How does a small protein hold a surface that mixes greasy side chains with exposed polar groups? That was the problem posed by this site on the Thoeris anti-defense 2-like domain-containing protein, where leucines, a methionine and aromatic rings lay beside serine, threonine and glutamine. Nothing here was tested at the bench: the structures and all effects on binding were computed.

The target sequence was: MLSNQSFGQALYAAKLGKRISREGWNGKNMFVFQRPEDKLSLKTVVQQVKSLPQSVKDFLHVNCKNENGDAIPLEDGKPVKFGAYLCMYAADGSIVNGWLASQTDMLATDWCILD

The starting minibinder, 71 residues long, was: SNLSRRERIQLRLEAALQALQHEYMRQMADELVAFVLSGNYSEEGEQAIAQRIMAKYKVKFEALEADHAAQ

The two are predicted to dock like this:
């Protein structure tokens, strides 16, 4: 564990897959981490991913076309990129997607880098 | 379903604020990490970068809220 880190130092560690936390959160068992970007084949997204609504999958399937607008197999479709984002493991044990740092968090120097 | 004009304006504000907050966080993260990696890291330098970006986005947030208040 590294302590007394700046926000920039903590963010760099999070991009490397480390957990980051504030000393001021001590005793709350809370941390921030990055979910890195992911690329999944269009076939996988349409046929196997359970977390997307069917309406979204139908849109992706219907728009699986070549440059001439002809329908093509899902195997030939453009992969779907899921962008990276920060998450928080909250005190209640849930994972909250889309953590946003406050100005206080950004200026803090009590960041800890966990493993 | 039918939204009133006031409701549509409010939803557009909320979406714009959320988008601006994500842009702010992205720029902050990108610039601070780049600075940490620069080989010239100092706490004073990081604080200066963070404060500059905060000031930039304070202006943008205020402008967005002013545009909404003008209706």
């Amino acid at each position: 564990m590294l302590s007394n880190q700046s926000f920039g130092q903590a963010l760099y560690a999070a991009k490397l897959g480390k957990r980051i936390s504030r000393e001021g959160w001590n005793g709350k068992n809370m941390f921030v981490f990055q979910r890195p970007e992911d690329k999944l084949s269009l076939k996988t997204v349409v046929q196997q991913v359970k977390s997307l609504p069917q309406s979204v999958k139908d849109f992706l399937h219907v728009n699986c076309k070549n440059e001439n607008g002809d329908a093509i197999p899902l195997e030939d479709g453009k992969p779907v990129k899921f962008g990276a984002y920060l998450c928080m493991y909250a005190a209640d044990g849930s994972i909250v997607n889309g953590w946003l740092a406050s100005q206080t968090d950004m200026l803090a120097t009590d960041w800890c880098i966990l493993d | 379903s039918n939204l009133s004009r006031r409701e549509r304006i409010q939803l557009r504000l909320e979406a714009a604020l959320q988008a601006l907050q994500h842009e702010y966080m992205r720029q902050m993260a990108d610039e601070l990490v780049a600075f940490v990696l620069s080989g010239n890291y100092s706490e004073e330098g990081e604080q200066a970068i963070a404060q500059r970006i905060m000031a930039k986005y304070k202006v943008k947030f205020e402008a967005l809220e002013a545009d909404h208040a003008a209706q």

Two binder helices faced the site. On the first, Gln21, Tyr24, Met25 and Met28 lay around the target's Leu100 and Met106, while Leu32, Val33, Val36 and Leu37 followed the target helix running from Phe7 to Lys15. Tyr41 in the binder's connecting loop and Glu46 on its second helix met the target's Ser6, and the binder's Met54 lay against target Gln103, Met106 and Leu107. Each step was compared with the best design up to that point, the parent sequence.

## Step 1: V36Y

V36Y, on the binder's first helix, was predicted to be strongly deleterious. Valine had nestled against the target's Gly8, Gln9 and Tyr12, whereas the variant could not be placed reliably. Glycine lets a neighbouring helix come close, which probably left little room for a ring.

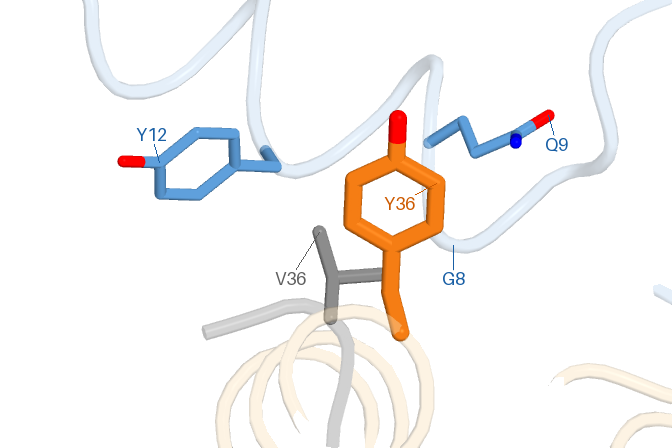
V36Y is shown with target Gly8, Gln9 and Tyr12, with the old side chain gray, the new one orange and target residues blue. The close-ups each come from a single predicted structure, whose polar contacts are dashed; a bond that most other predictions lack is treated as absent in the text.

## Step 2: M25V and L32H

Together, M25V and L32H were predicted to be severely deleterious. These first-helix positions had shared the target's Phe7, with Met25 also reaching Leu100 and Ala101, and Leu32 reaching Gly8. No dependable complex emerged. Shortening one side chain and making the other polar could each have spoiled the hydrophobic packing.

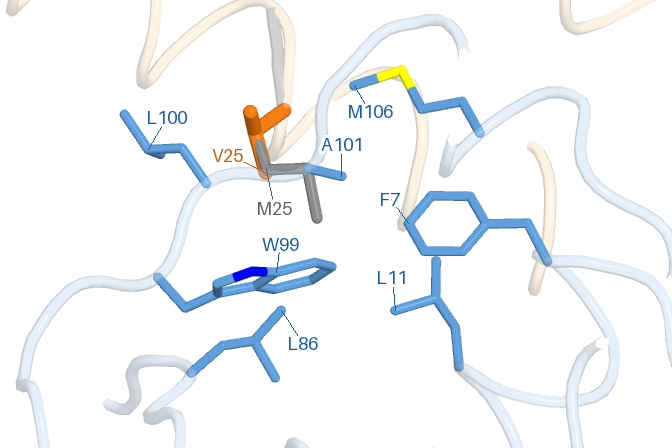
M25V is overlaid on the parent's pose, near target Phe7, Leu100 and Ala101.

## Step 3: L32F

The prediction for L32F was also strongly deleterious. Leucine had rested on the target's Phe7 and Gly8, and with phenylalanine the binding arrangement became uncertain. Both side chains are hydrophobic, so size or shape was the likely difficulty.

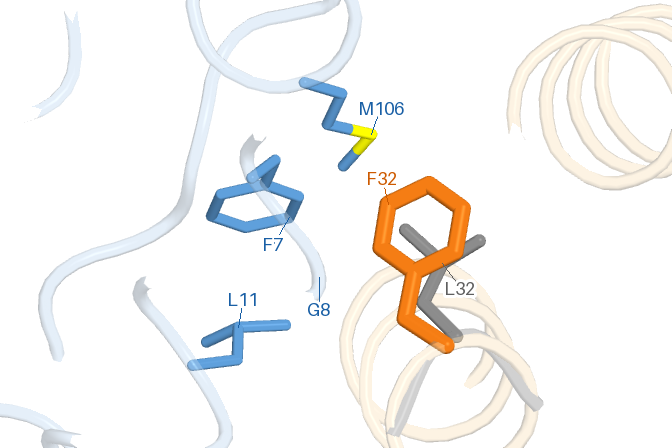
L32F is superimposed on the parent's pose beside target Phe7, Gly8, Leu11 and Met106.

## Step 4: Y41Q

In the binder's loop, Y41Q had a large deleterious effect on predicted binding. Tyrosine had hydrogen-bonded to the target's Ser6 while lying against Gln9. The variant found no convincing placement, perhaps because glutamine, though able to hydrogen-bond, lacks the ring's reach and rigid face.

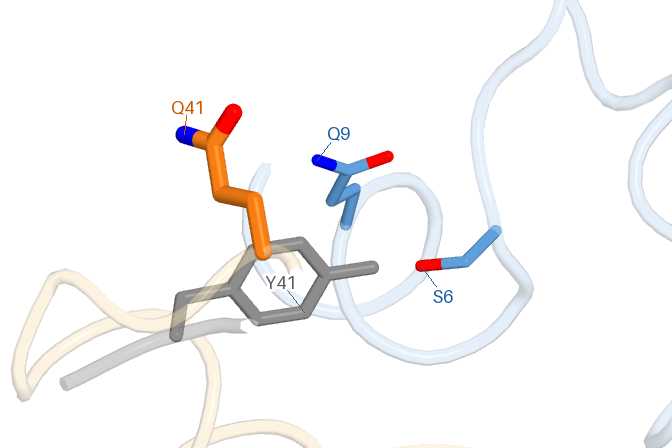
Y41Q is laid onto the parent's pose with target Ser6 and Gln9.

## Step 5: Q51R

On the second helix, Q51R was predicted to be strongly beneficial. Glutamine had made no lasting contact, but arginine lay against the target's Leu107, plausibly because its long chain could cover the leucine while keeping its charge in water. Elsewhere, the binder's Glu43 picked up target Thr109, and its Met25 exchanged target Phe7 and Ala101 for Met106. Arg51 entered the parent sequence.

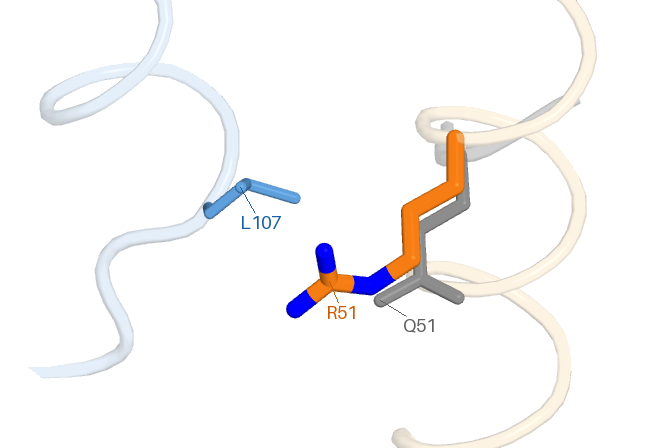
Q51R is shown beside target Leu107.

## Step 6: L32E

L32E was predicted to be highly deleterious. The binder could no longer be positioned with confidence. Where leucine had covered the target's Phe7 and Gly8, glutamate would presumably have had to shed water with no positive partner to compensate.

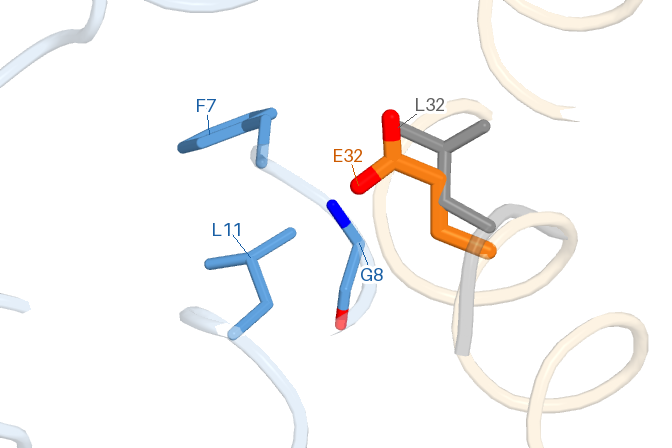
L32E is overlaid on the parent's pose near target Phe7, Gly8 and Leu11.

## Step 7: A29T and M54I

The pair A29T and M54I, one on each helix, was predicted to be beneficial. Alanine had only grazed the target's Leu11, and the larger threonine settled against it. Isoleucine kept methionine's target partners, Gln103, Met106 and Leu107. The binder's Gln21 and Met25 gained packing against target Leu100, and Met25 left Met106 to return to Ala101. Either substitution might have improved the fit, and both were carried forward.

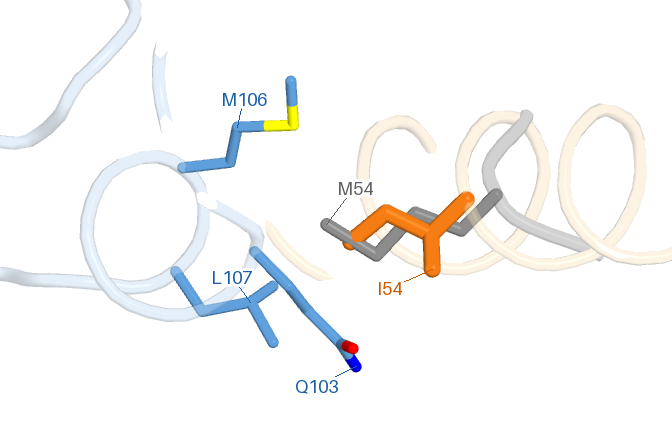
M54I is shown with target Gln103, Met106 and Leu107.

## Step 8: E43L

Near the start of the second helix, E43L came out as beneficial in the prediction. Both side chains touched the target's Thr109, but leucine may have suited its methyl group better than a carboxylate did. The binder's Tyr24 also reached target Leu100, and its Leu32 reached target Leu11. Leu43 joined the parent sequence.

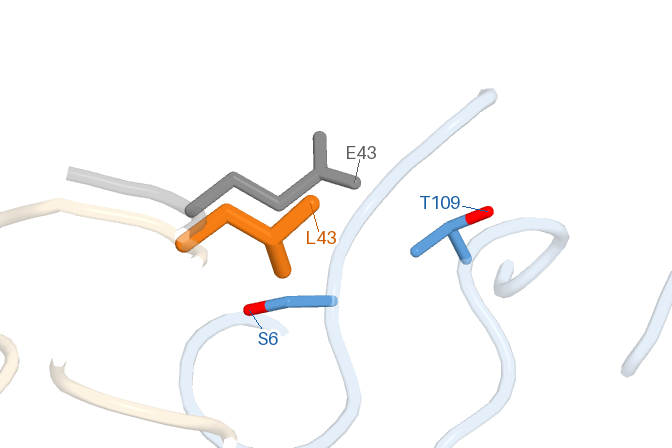
E43L is shown near target Ser6 and Thr109.

## Step 9: V36Y

Applied to the updated parent sequence, V36Y was predicted to be deleterious, though less heavily than in step 1. This time tyrosine could be seen against the target's Gln9 and Tyr12, without valine's contact to Gly8. That again suggested a space better matched to a compact side chain.

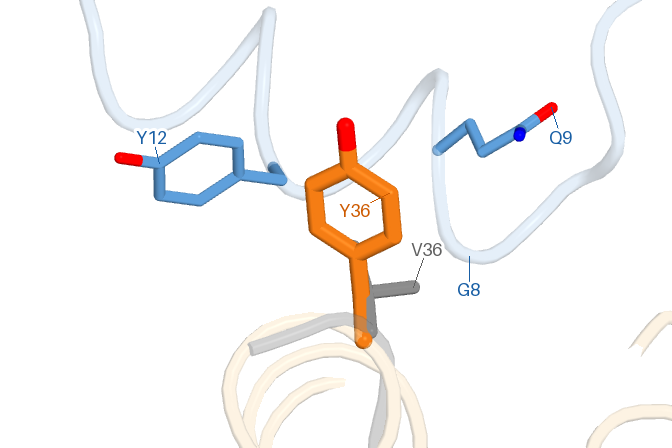
V36Y appears with target Gly8, Gln9 and Tyr12.

## Step 10: E46L

E46L, on the second helix, was predicted to be severely deleterious. In the parent sequence, glutamate hydrogen-bonded to the target's Ser6 and to the backbone of Phe7 and Gly8. The first turn of a helix offers unpaired backbone NH groups, a natural home for a carboxylate. Leucine cannot accept hydrogen bonds, which probably explained why no reliable complex was obtained.

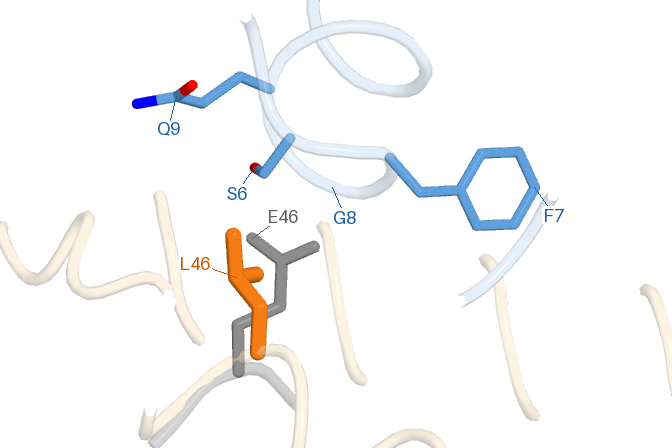
E46L is superimposed on the parent's pose beside target Ser6, Phe7, Gly8 and Gln9.

## Step 11: L43K

The computed effect of L43K was deleterious. Lysine gave up leucine's packing on the target's Thr109 and hydrogen-bonded to the backbone of target Asn4. Meanwhile the binder's Tyr24 and Met25 lost target Leu100, and its Leu32 lost target Leu11. The new bond apparently did not repay the lost packing.

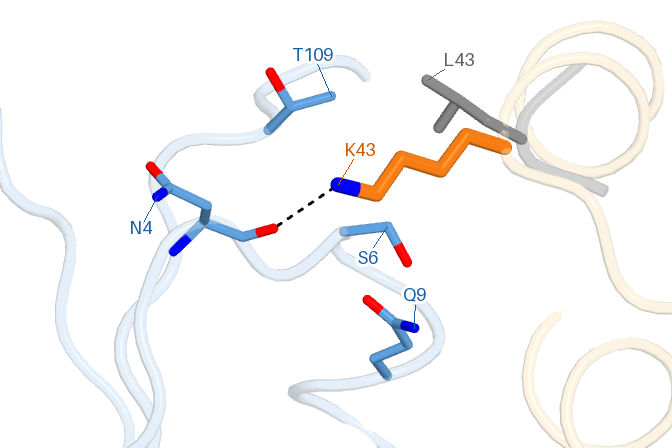
L43K is shown among target Asn4, Ser6, Gln9 and Thr109.

## Step 12: Q47V

Q47V, a turn further along the second helix, was predicted to be deleterious. Glutamine had both leaned on the target's Leu107 and hydrogen-bonded to its backbone. Valine made no persistent contact, presumably because it is shorter and has no amide. Contacts from binder Tyr24 to target Leu100 and binder Leu32 to target Leu11 also disappeared.

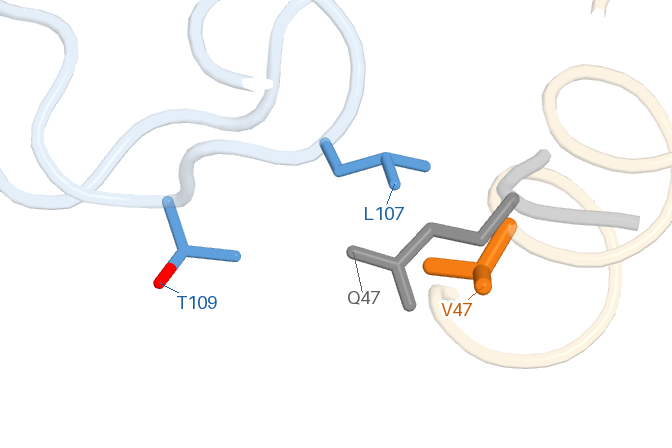
Q47V is shown beside target Leu107 and Thr109.

## Step 13: L43Y and R51K

Combining L43Y with R51K was deleterious to predicted binding. Tyrosine still met the target's Thr109 and lysine still met Leu107, so the direct contacts did not explain the result. The binder's Tyr24 and Gln47 did lose packing on target Leu100 and Leu107 respectively, hinting at a shift that either substitution could have caused.

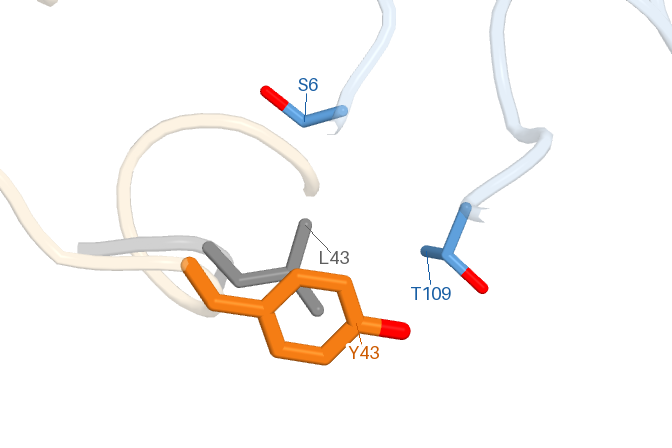
L43Y is shown with target Ser6 and Thr109.

## Step 14: L43N

L43N was likewise predicted to be deleterious. Where leucine had rested on the target's Thr109, asparagine only brushed that residue and Ser6. The binder's Tyr24, Leu32 and Gln47 lost some packing too. Alongside glutamate and lysine, this suggested that the position preferred an aliphatic side chain to a polar one.

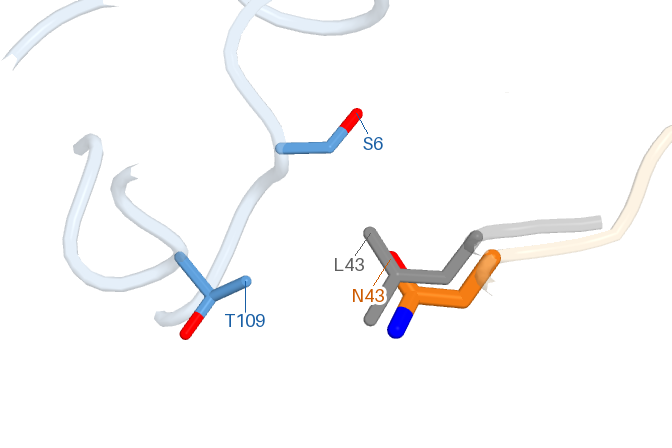
L43N appears near target Ser6 and Thr109.

## Step 15: Y41R

Back in the loop, the prediction for Y41R was deleterious. Arginine kept neither tyrosine's hydrogen bond to the target's Ser6 nor its packing on Gln9. The binder's Met25 gained target Phe7, while its Tyr24 lost target Leu100. As with glutamine, a flexible polar chain seemed a poor replacement for a hydroxyl held on a ring.

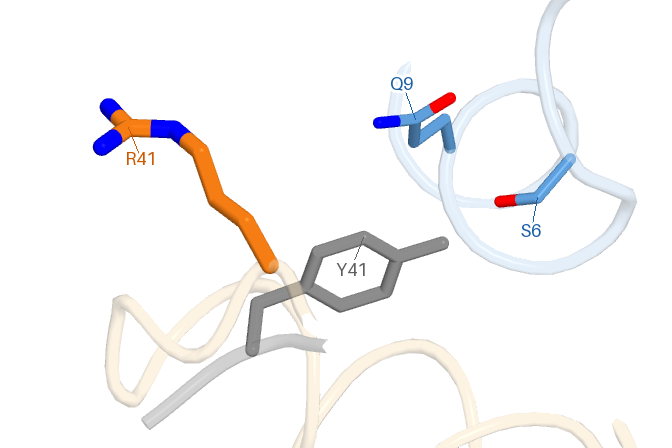
Y41R is shown with target Ser6 and Gln9.

## Step 16: E46Y

A large deleterious effect was predicted for E46Y. The binder's placement became doubtful. A bulky ring bearing a neutral hydroxyl probably could not reproduce glutamate's hydrogen bonds to the target's Ser6 and the adjoining backbone.

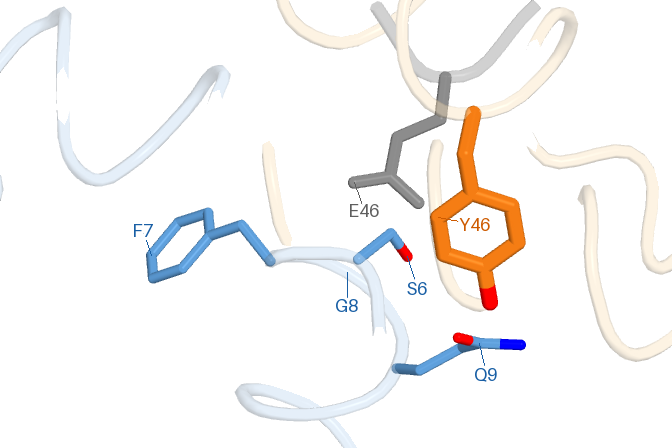
E46Y is shown beside target Ser6, Phe7, Gly8 and Gln9.

## Step 17: L32W and I54S

L32W with I54S was predicted to be strongly deleterious, and gave no trustworthy arrangement. Tryptophan may have crowded the target's Phe7, Gly8 and Leu11, where leucine had fitted. Serine may have uncovered target Gln103, Met106 and Leu107, where isoleucine had lain. The two effects could not be separated.

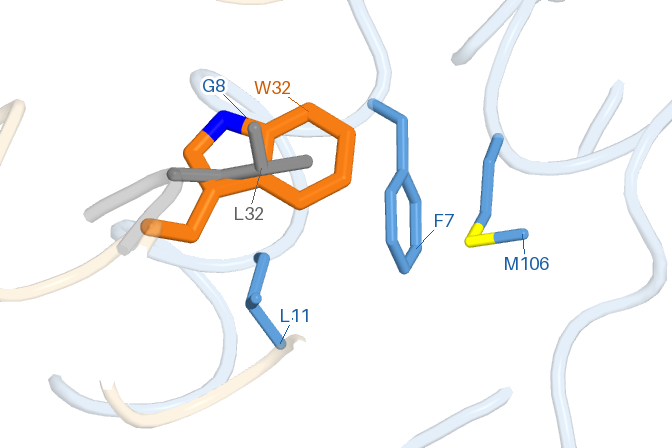
L32W is shown among target Phe7, Gly8, Leu11 and Met106.

## Step 18: E46N

E46N was predicted to be severely deleterious, again leaving the complex unresolved. Asparagine can accept hydrogen bonds, but it is shorter than glutamate and uncharged. Since leucine and tyrosine had fared similarly, the target's Ser6 and the backbone of Phe7 and Gly8 appeared to need glutamate's reach, its charge or both.

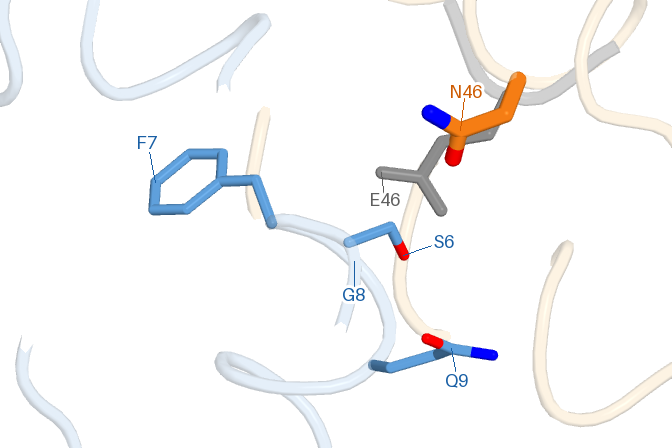
E46N is laid onto the parent's pose with target Ser6, Phe7, Gly8 and Gln9.

## What the predictions favored

The best design of the series came from step 8. It carried A29T, E43L, Q51R and M54I, ranked far above the start in predicted binding, and had a confidently modelled interface.

Its sequence was: SNLSRRERIQLRLEAALQALQHEYMRQMTDELVAFVLSGNYSLEGEQAIARRIIAKYKVKFEALEADHAAQ

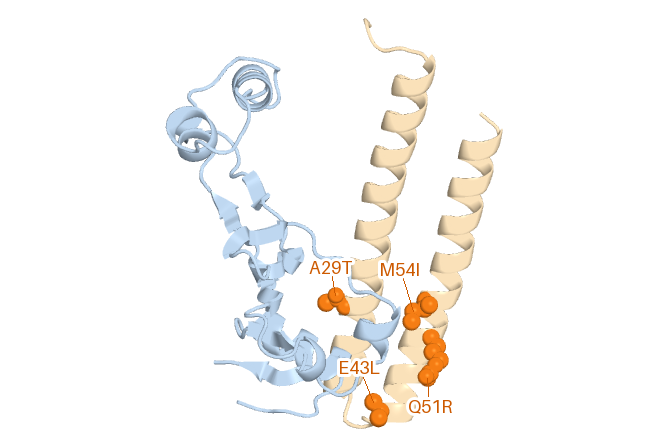
The final complex is shown with the target pale blue, the binder pale orange and the side chains changed by A29T, E43L, Q51R and M54I as orange spheres.

The predictions favored a precise polar anchor flanked by well-fitted packing. The anchor was the binder's Glu46, bonded to the target's Ser6 and the first turn of the adjoining helix, with binder Tyr41 supplying a ring and hydroxyl nearby. Along that target helix, they favored modest aliphatic side chains, the binder's Leu32 and Val36, close over Gly8.

Around the target's Leu107 and Thr109, the preferred binder residues were leucine at 43, a glutamine at 47 that reached the backbone, and a long arginine at 51. Thr29 and Ile54 were supported only as a pair. The binder's Gln21, Tyr24, Met25 and Met28 covered the patch around target Leu100 and Met106, though none was varied alone.

The changes to avoid, on these predictions, were bulk or charge at binder position 32, a large ring at 36, flexible polar chains at 41, polar residues at 43, a short hydrophobic one at 47, and loss of the carboxylate at 46.